The target was a response regulator from Nitrospirota, or possibly a single domain of one. Its site spanned neighbouring helices and loops, where a hydrophobic patch was bordered by charged side chains.

Target sequence: MKKILIADDEVPIRLLIHSTLESEEYHIIESENGPDTVAKCLEERPDLLILDLMMPGISGEEVCKKVRSDLRTKAIPIIILTGRGKLSENEAKSFDANVYLTKPFSPLELLDCVSKILTRKK

The starting design was a 64-residue minibinder: MSEEEFERFFEAAREYLEYMRRLYKEEGDESGDDEEEAKKILDELSIIARRKYRRYRRRRRKKQ

Computed backbone of the complex, before any changes:
Amino acid sequence: MKKILIADDEVPIRLLIHSTLESEEYHIIESENGPDTVAKCLEERPDLLILDLMMPGISGEEVCKKVRSDLRTKAIPIIILTGRGKLSENEAKSFDANVYLTKPFSPLELLDCVSKILTRKK
Amino acid sequence: MSEEEFERFFEAAREYLEYMRRLYKEEGDESGDDEEEAKKILDELSIIARRKYRRYRRRRRKKQ
Repeated sequence: MKKILIADDEVPIRLLIHSTLESEEYHIIESENGPDTVAKCLEERPDLLILDLMMPGISGEEVCKKVRSDLRTKAIPIIILTGRGKLSENEAKSFDANVYLTKPFSPLELLDCVSKILTRKK
Repeated sequence: MSEEEFERFFEAAREYLEYMRRLYKEEGDESGDDEEEAKKILDELSIIARRKYRRYRRRRRKKQ
């Protein structure tokens, strides 16, 4: 069973992602701020992180850097969620993330991205 | 898939649509891009809901 961490402080976003992804194949865990997200990456070792760049506390950018800098978590695939027009191509490359989606995101595109990422490792 | 899982998705979809309405209102964009995006996402939510409903129906048949 694959473990997915959803890191977003907006309730409608977390609810939609959680309810869209919930299945017998995935175990969903949630976080609503940057420090908790980093802690849960270390504690839970999720197979995928869905990360909002606009959380309170440590920014999503800082969370991504922390995850990528630690040997225990650096291999975790990351889907980034961002606001419309908030991320340039150069900024995207600097995060070393797997996928970037703009809000409001397509639920079917998210499903497809999650499936592709979690089956690719095999 | 339980009946509760289908109801949770339905409620989450409704809240997401309200979130989208707030987002588009705040941006004040009169272009067709926002409207077309909203139509696409609404259709996708319907697709996902139908998938969850079909799984719910299969479970009810198995129990009988």

The binder's first helix lay along target L15, L16, S19 and P104, and its second across target P107 and L108. Every structure and change in binding here came from a computer model assessing predicted interfaces, not from measurement. Each variant carried replacements in the parent, meaning the best binder up to that point.

## Variant 1

Y19->W with E26->S was predicted to be helpful, and this variant became the parent. On the first helix, Y19 had rested against target P12 and I13. Tryptophan kept that packing, reached target K103 and P104, and hydrogen-bonded to target E10. Position 26 had no lasting contact before or after, so the larger ring was the likelier contributor, though it was not tested alone.

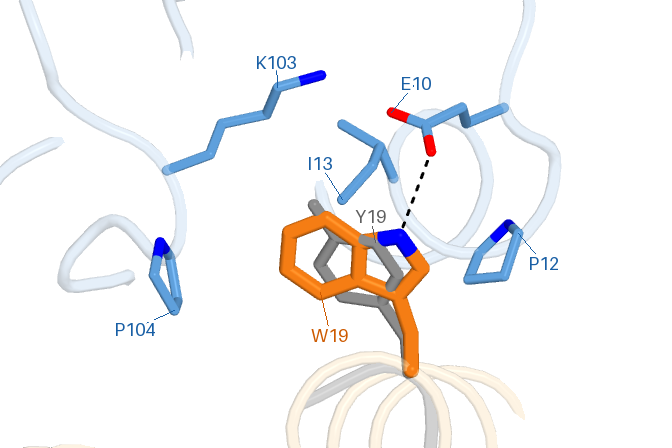
Y19->W beside target E10, P12, I13, K103 and P104, with the old side chain gray, the new one orange and target residues blue. The close-ups each come from a single predicted structure, whose polar contacts are dashed; the text follows the consensus of the predictions, so the two can differ.

## Variant 2

E5->F and I41->F together were predicted to be very harmful. Position 5 still lay against target E22. On the second helix, position 41 kept target P107 but traded P104 for L16, and binder L23 and E37 also lost P104. The bulky ring may have unsettled the packing around that proline.

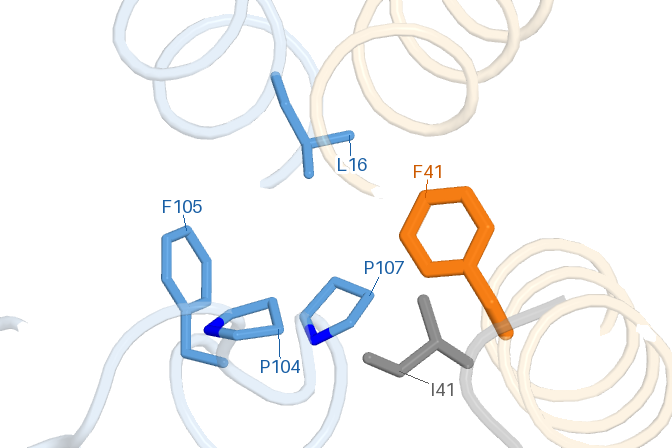
I41->F with target L16, P104, F105 and P107.

## Variant 3

K25->E, on the first helix, was predicted to be helpful and was carried forward. Neither side chain touched the target consistently, so contacts did not explain the gain. Reversing the charge may have suited the binder's own surface.

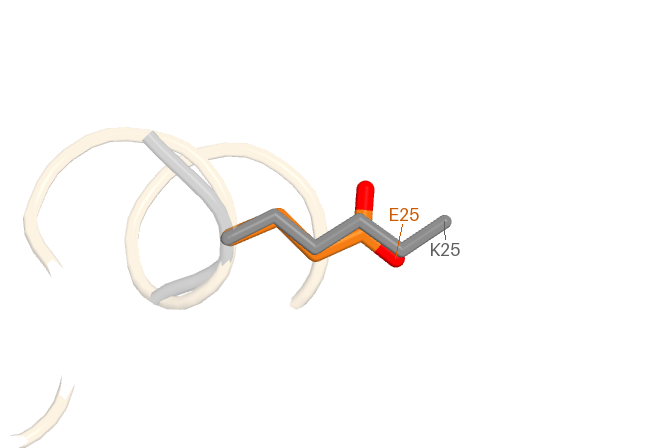
K25->E, with no target residue near enough to draw.

## Variant 4

For F10->L with L23->H, the prediction was harmful. Position 10 stayed clear of the target, and histidine still met target P104 as leucine had. However, binder Y24 and E27 lost target R84, and binder E37 lost P104. Either replacement might have shifted this edge of the interface.

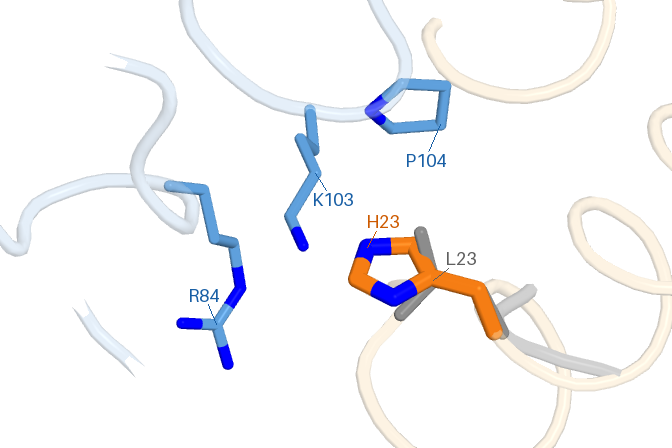
L23->H with target R84, K103 and P104.

## Variant 5

K39->Q was predicted to be harmless, with no real gain, so the parent stayed. This second-helix position had no steady partner on the target, with or without its charge.

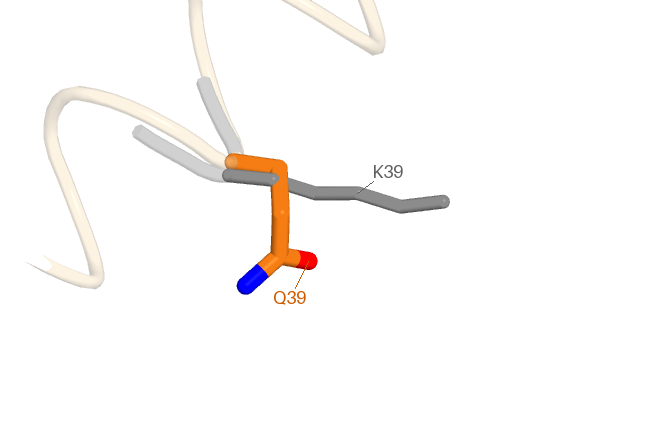
K39->Q, with no target residue within drawing range.

## Variant 6

Combining E5->Q with I41->T was predicted to be harmful. Glutamine added a hydrogen bond to target E22, but the smaller, more polar threonine kept only target P107, and binder E37 also left target P104. Thinner coverage of that proline was a plausible cost.

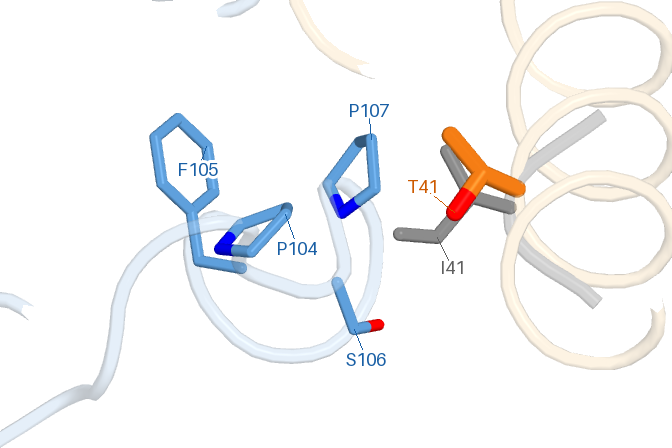
I41->T with target P104, F105, S106 and P107.

## Variant 7

I41->Y with E44->K came out as severely harmful in the prediction. The model could not place the binder reliably, leaving no new contacts to interpret. In the parent, E44 had packed against target P107 and L108 and hydrogen-bonded to target S106 and the L108 backbone. A lysine side chain cannot accept hydrogen bonds as a carboxylate does, though the bulky tyrosine could also have mattered.

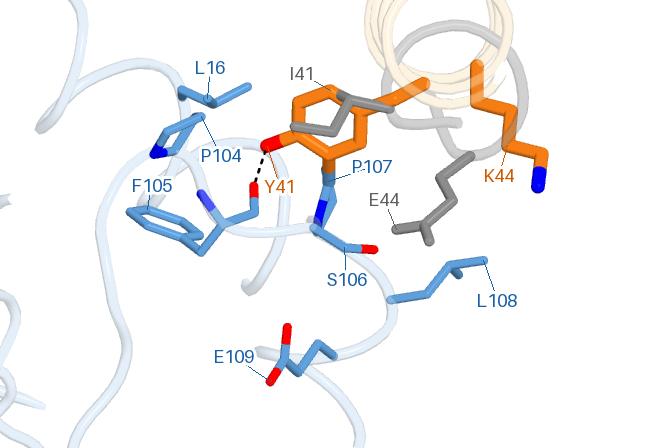
I41->Y and E44->K with target L16 and the stretch from P104 to E109.

## Variant 8

R8->E and E27->I, both on the first helix, were predicted to be harmful. R8 had formed a salt bridge with target E22, where glutamate now put like charges together. Isoleucine gave up the bridge from E27 to target R84. Both changes looked electrostatically unfavourable, but their shares could not be separated.

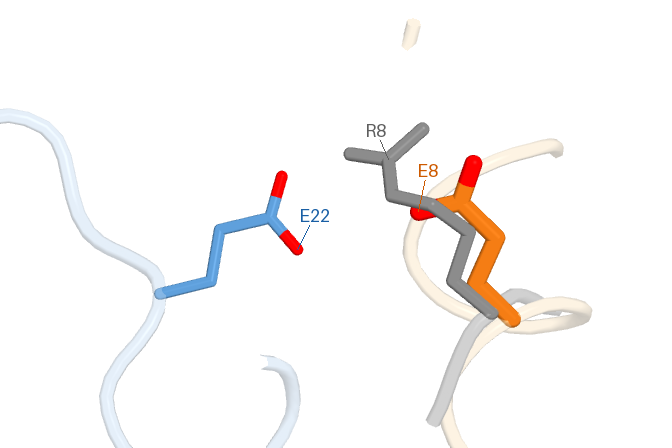
R8->E with target E22.

## Variant 9

The model judged E11->R, E15->G and D34->Q helpful as a group, making this the new parent. Position 11 remained out of contact, and position 15 only grazed target P12 either way. Q34 gave up the aspartate's salt bridge to target R84, and binder Y24 lost R84 too. These contacts offered no explanation for the improvement.

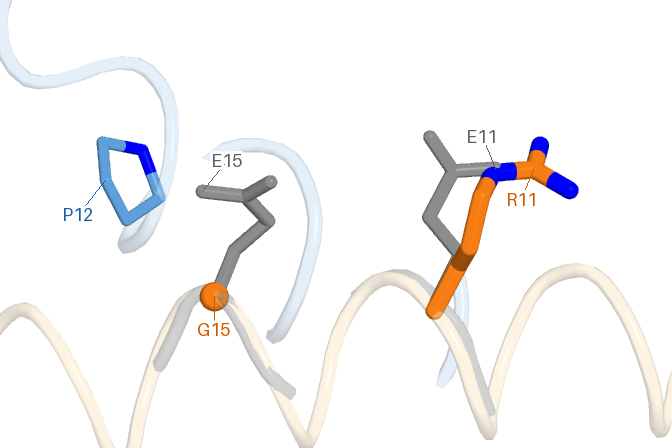
E15->G and E11->R with target P12.

## Variant 10

F9->Q with G15->I was predicted to be strongly harmful. F9 had covered target S19 and T20, whereas glutamine reached only S19, and binder E44 lost its packing against target P107. Isoleucine did add contact with target P12 and L15, yet the pair fared poorly, perhaps because the broad aromatic surface was gone.

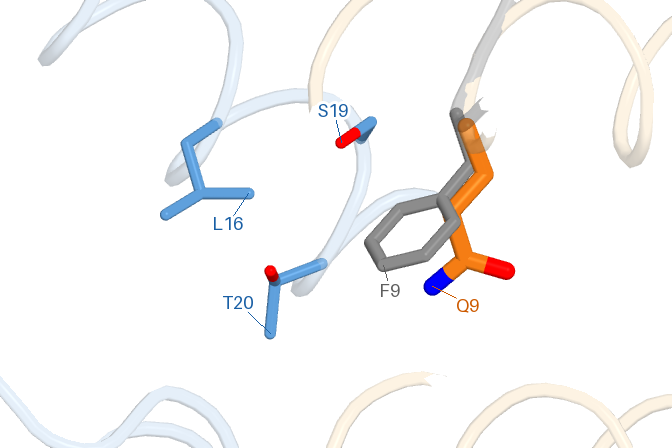
F9->Q with target L16, S19 and T20.

## Variant 11

E5->D, R8->S and E44->K were predicted to be highly harmful, and no trustworthy binding arrangement emerged. Serine could not reproduce R8's salt bridge to target E22, nor lysine the hydrogen bonding of E44. Both variants containing K44 had now left the model uncertain, which cast suspicion on it without isolating it.

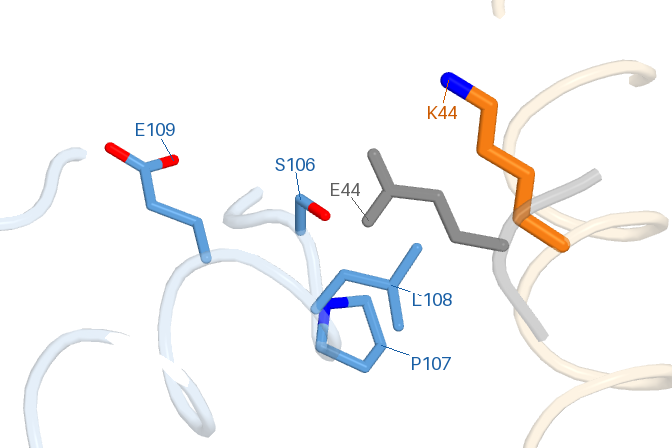
E44->K with target S106, P107, L108 and E109.

## Variant 12

M20->I with E30->I earned a helpful prediction, and both passed into the parent. Isoleucine lay against target P104 just as methionine had, while position 30, in the binder's loop, stayed off the target. A stiffer, branched side chain may have fitted the proline better, but the unchanged contacts left the cause open.

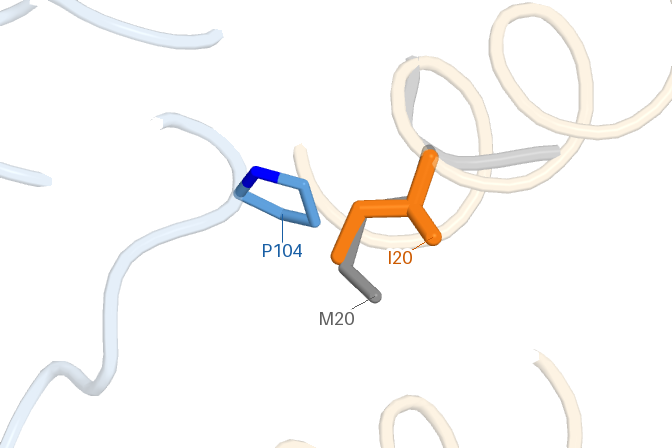
M20->I with target P104.

## Variant 13

S31->T was predicted to be harmless but no better, and was not kept. Neither of these small hydroxyl side chains engaged the target from the loop.

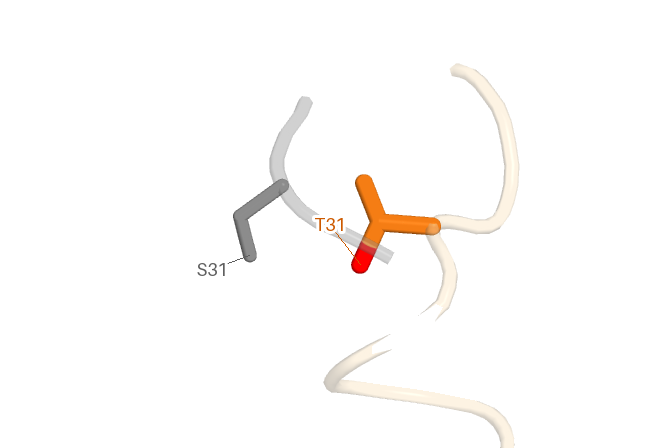
S31->T, with the old binder overlaid on the new pose and no target residue close enough to draw.

## Variant 14

The pair E27->W and R59->K was predicted to be harmful. Tryptophan still leaned on target R84 but could not form glutamate's salt bridge, while K59 preserved the bridge to target E24. The lost charge pairing or the added bulk might have contributed, as might the shorter lysine.

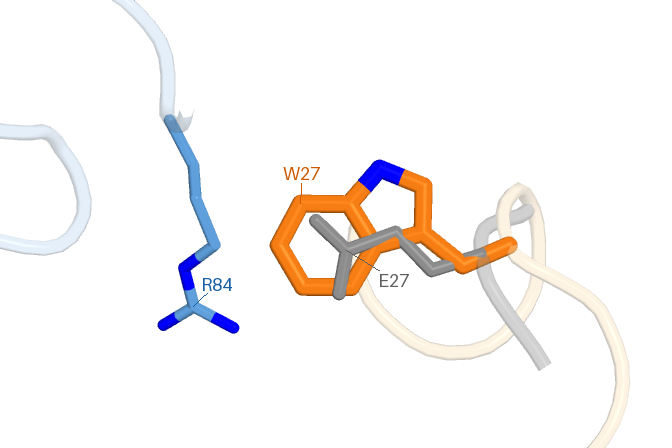
E27->W with target R84.

## Variant 15

E5->Q with L23->H drew a prediction of very harmful. Glutamine again hydrogen-bonded to target E22, histidine kept target P104, and binder Y24 gained contact with that proline. Nothing in these contacts accounted for so large a decline.

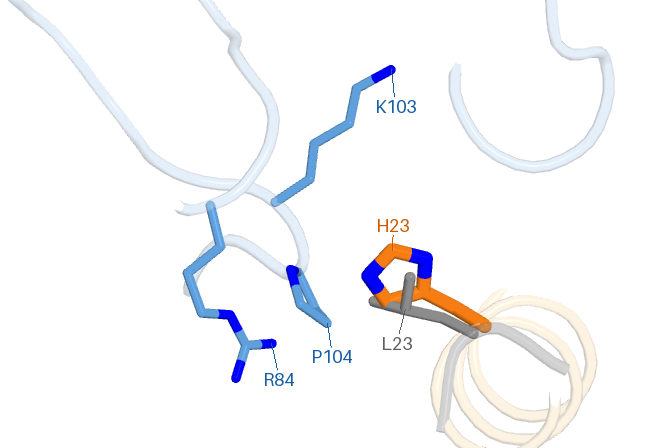
L23->H beside target R84, K103 and P104.

## Variant 16

K40->R and S46->A were predicted to be harmless, leaving the parent in place. Both were mild changes on the second helix, and neither position held a steady target contact before or after.

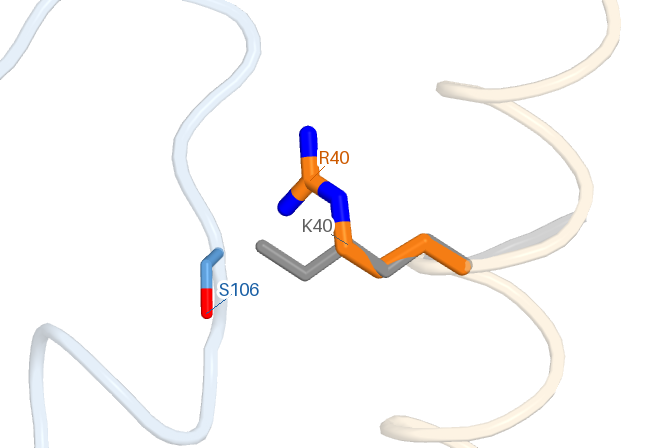
K40->R with target S106.

## Variant 17

L23->H with E27->Q was predicted to be harmless, though not an improvement. Histidine only brushed target K103 and P104, while binder Y24 picked up P104. Both Q27 and binder E37 were left without salt bridges to target R84. Those bridges thus appeared dispensable here, and H23 alone could not readily explain the earlier declines.

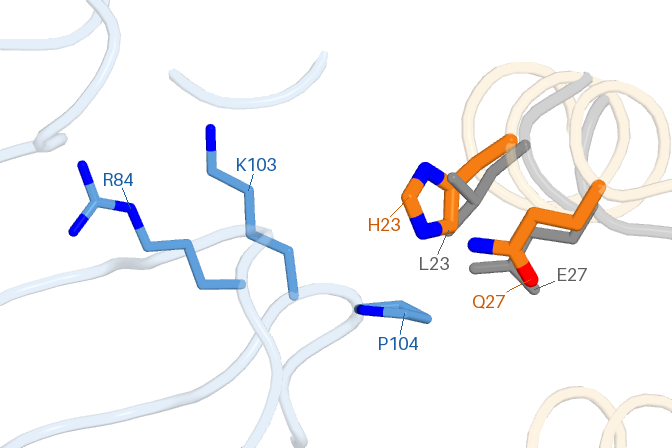
L23->H and E27->Q with target R84, K103 and P104.

## The resulting design

The best design was variant 12, which carried E11->R, E15->G, Y19->W, M20->I, K25->E, E26->S, E30->I and D34->Q. It was predicted to bind far better than the start, with a confidently modelled interface.

Final sequence: MSEEEFERFFRAARGYLEWIRRLYESEGDISGDQEEEAKKILDELSIIARRKYRRYRRRRRKKQ

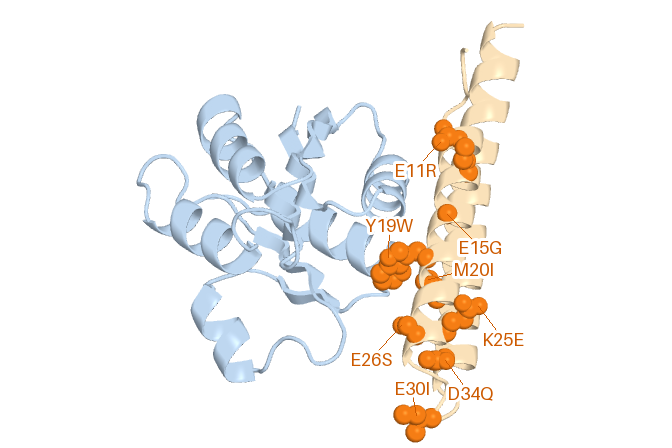
The whole final complex, with the target pale blue, the binder pale orange and side chains that differ from the start as orange spheres.

## What the target wanted

The predictions favoured aromatic side chains along the binder's first helix: F9 over target L16, S19 and T20, Y16 against target I13, L16 and F105, and W19 reaching from target E10 to P104. They also favoured aliphatic cover for the target's prolines, with binder I20 on P104, I41 across P104 and P107, and L45 and I48 on P107. Binder Y16, L45 and I48 were never varied, so their case rested on contacts alone.

Among polar residues, the model favoured keeping binder E44 as a hydrogen-bond acceptor at target S106 and L108, and binder R8 as a positive partner for target E22. Binder R59 paired similarly with target E24, while salt bridges to target R84 seemed more negotiable.

The predictions argued against lysine at binder position 44, aromatic or small polar residues at 41, glutamine at 9 and loss of the positive charge at 8. Every variant altering binder E5 also fared worse, for no clear structural reason. All of these warnings came from combined replacements. The only single replacement predicted to help, K25->E, made no steady target contact, suggesting that the binder's surface beyond the interface also deserved attention.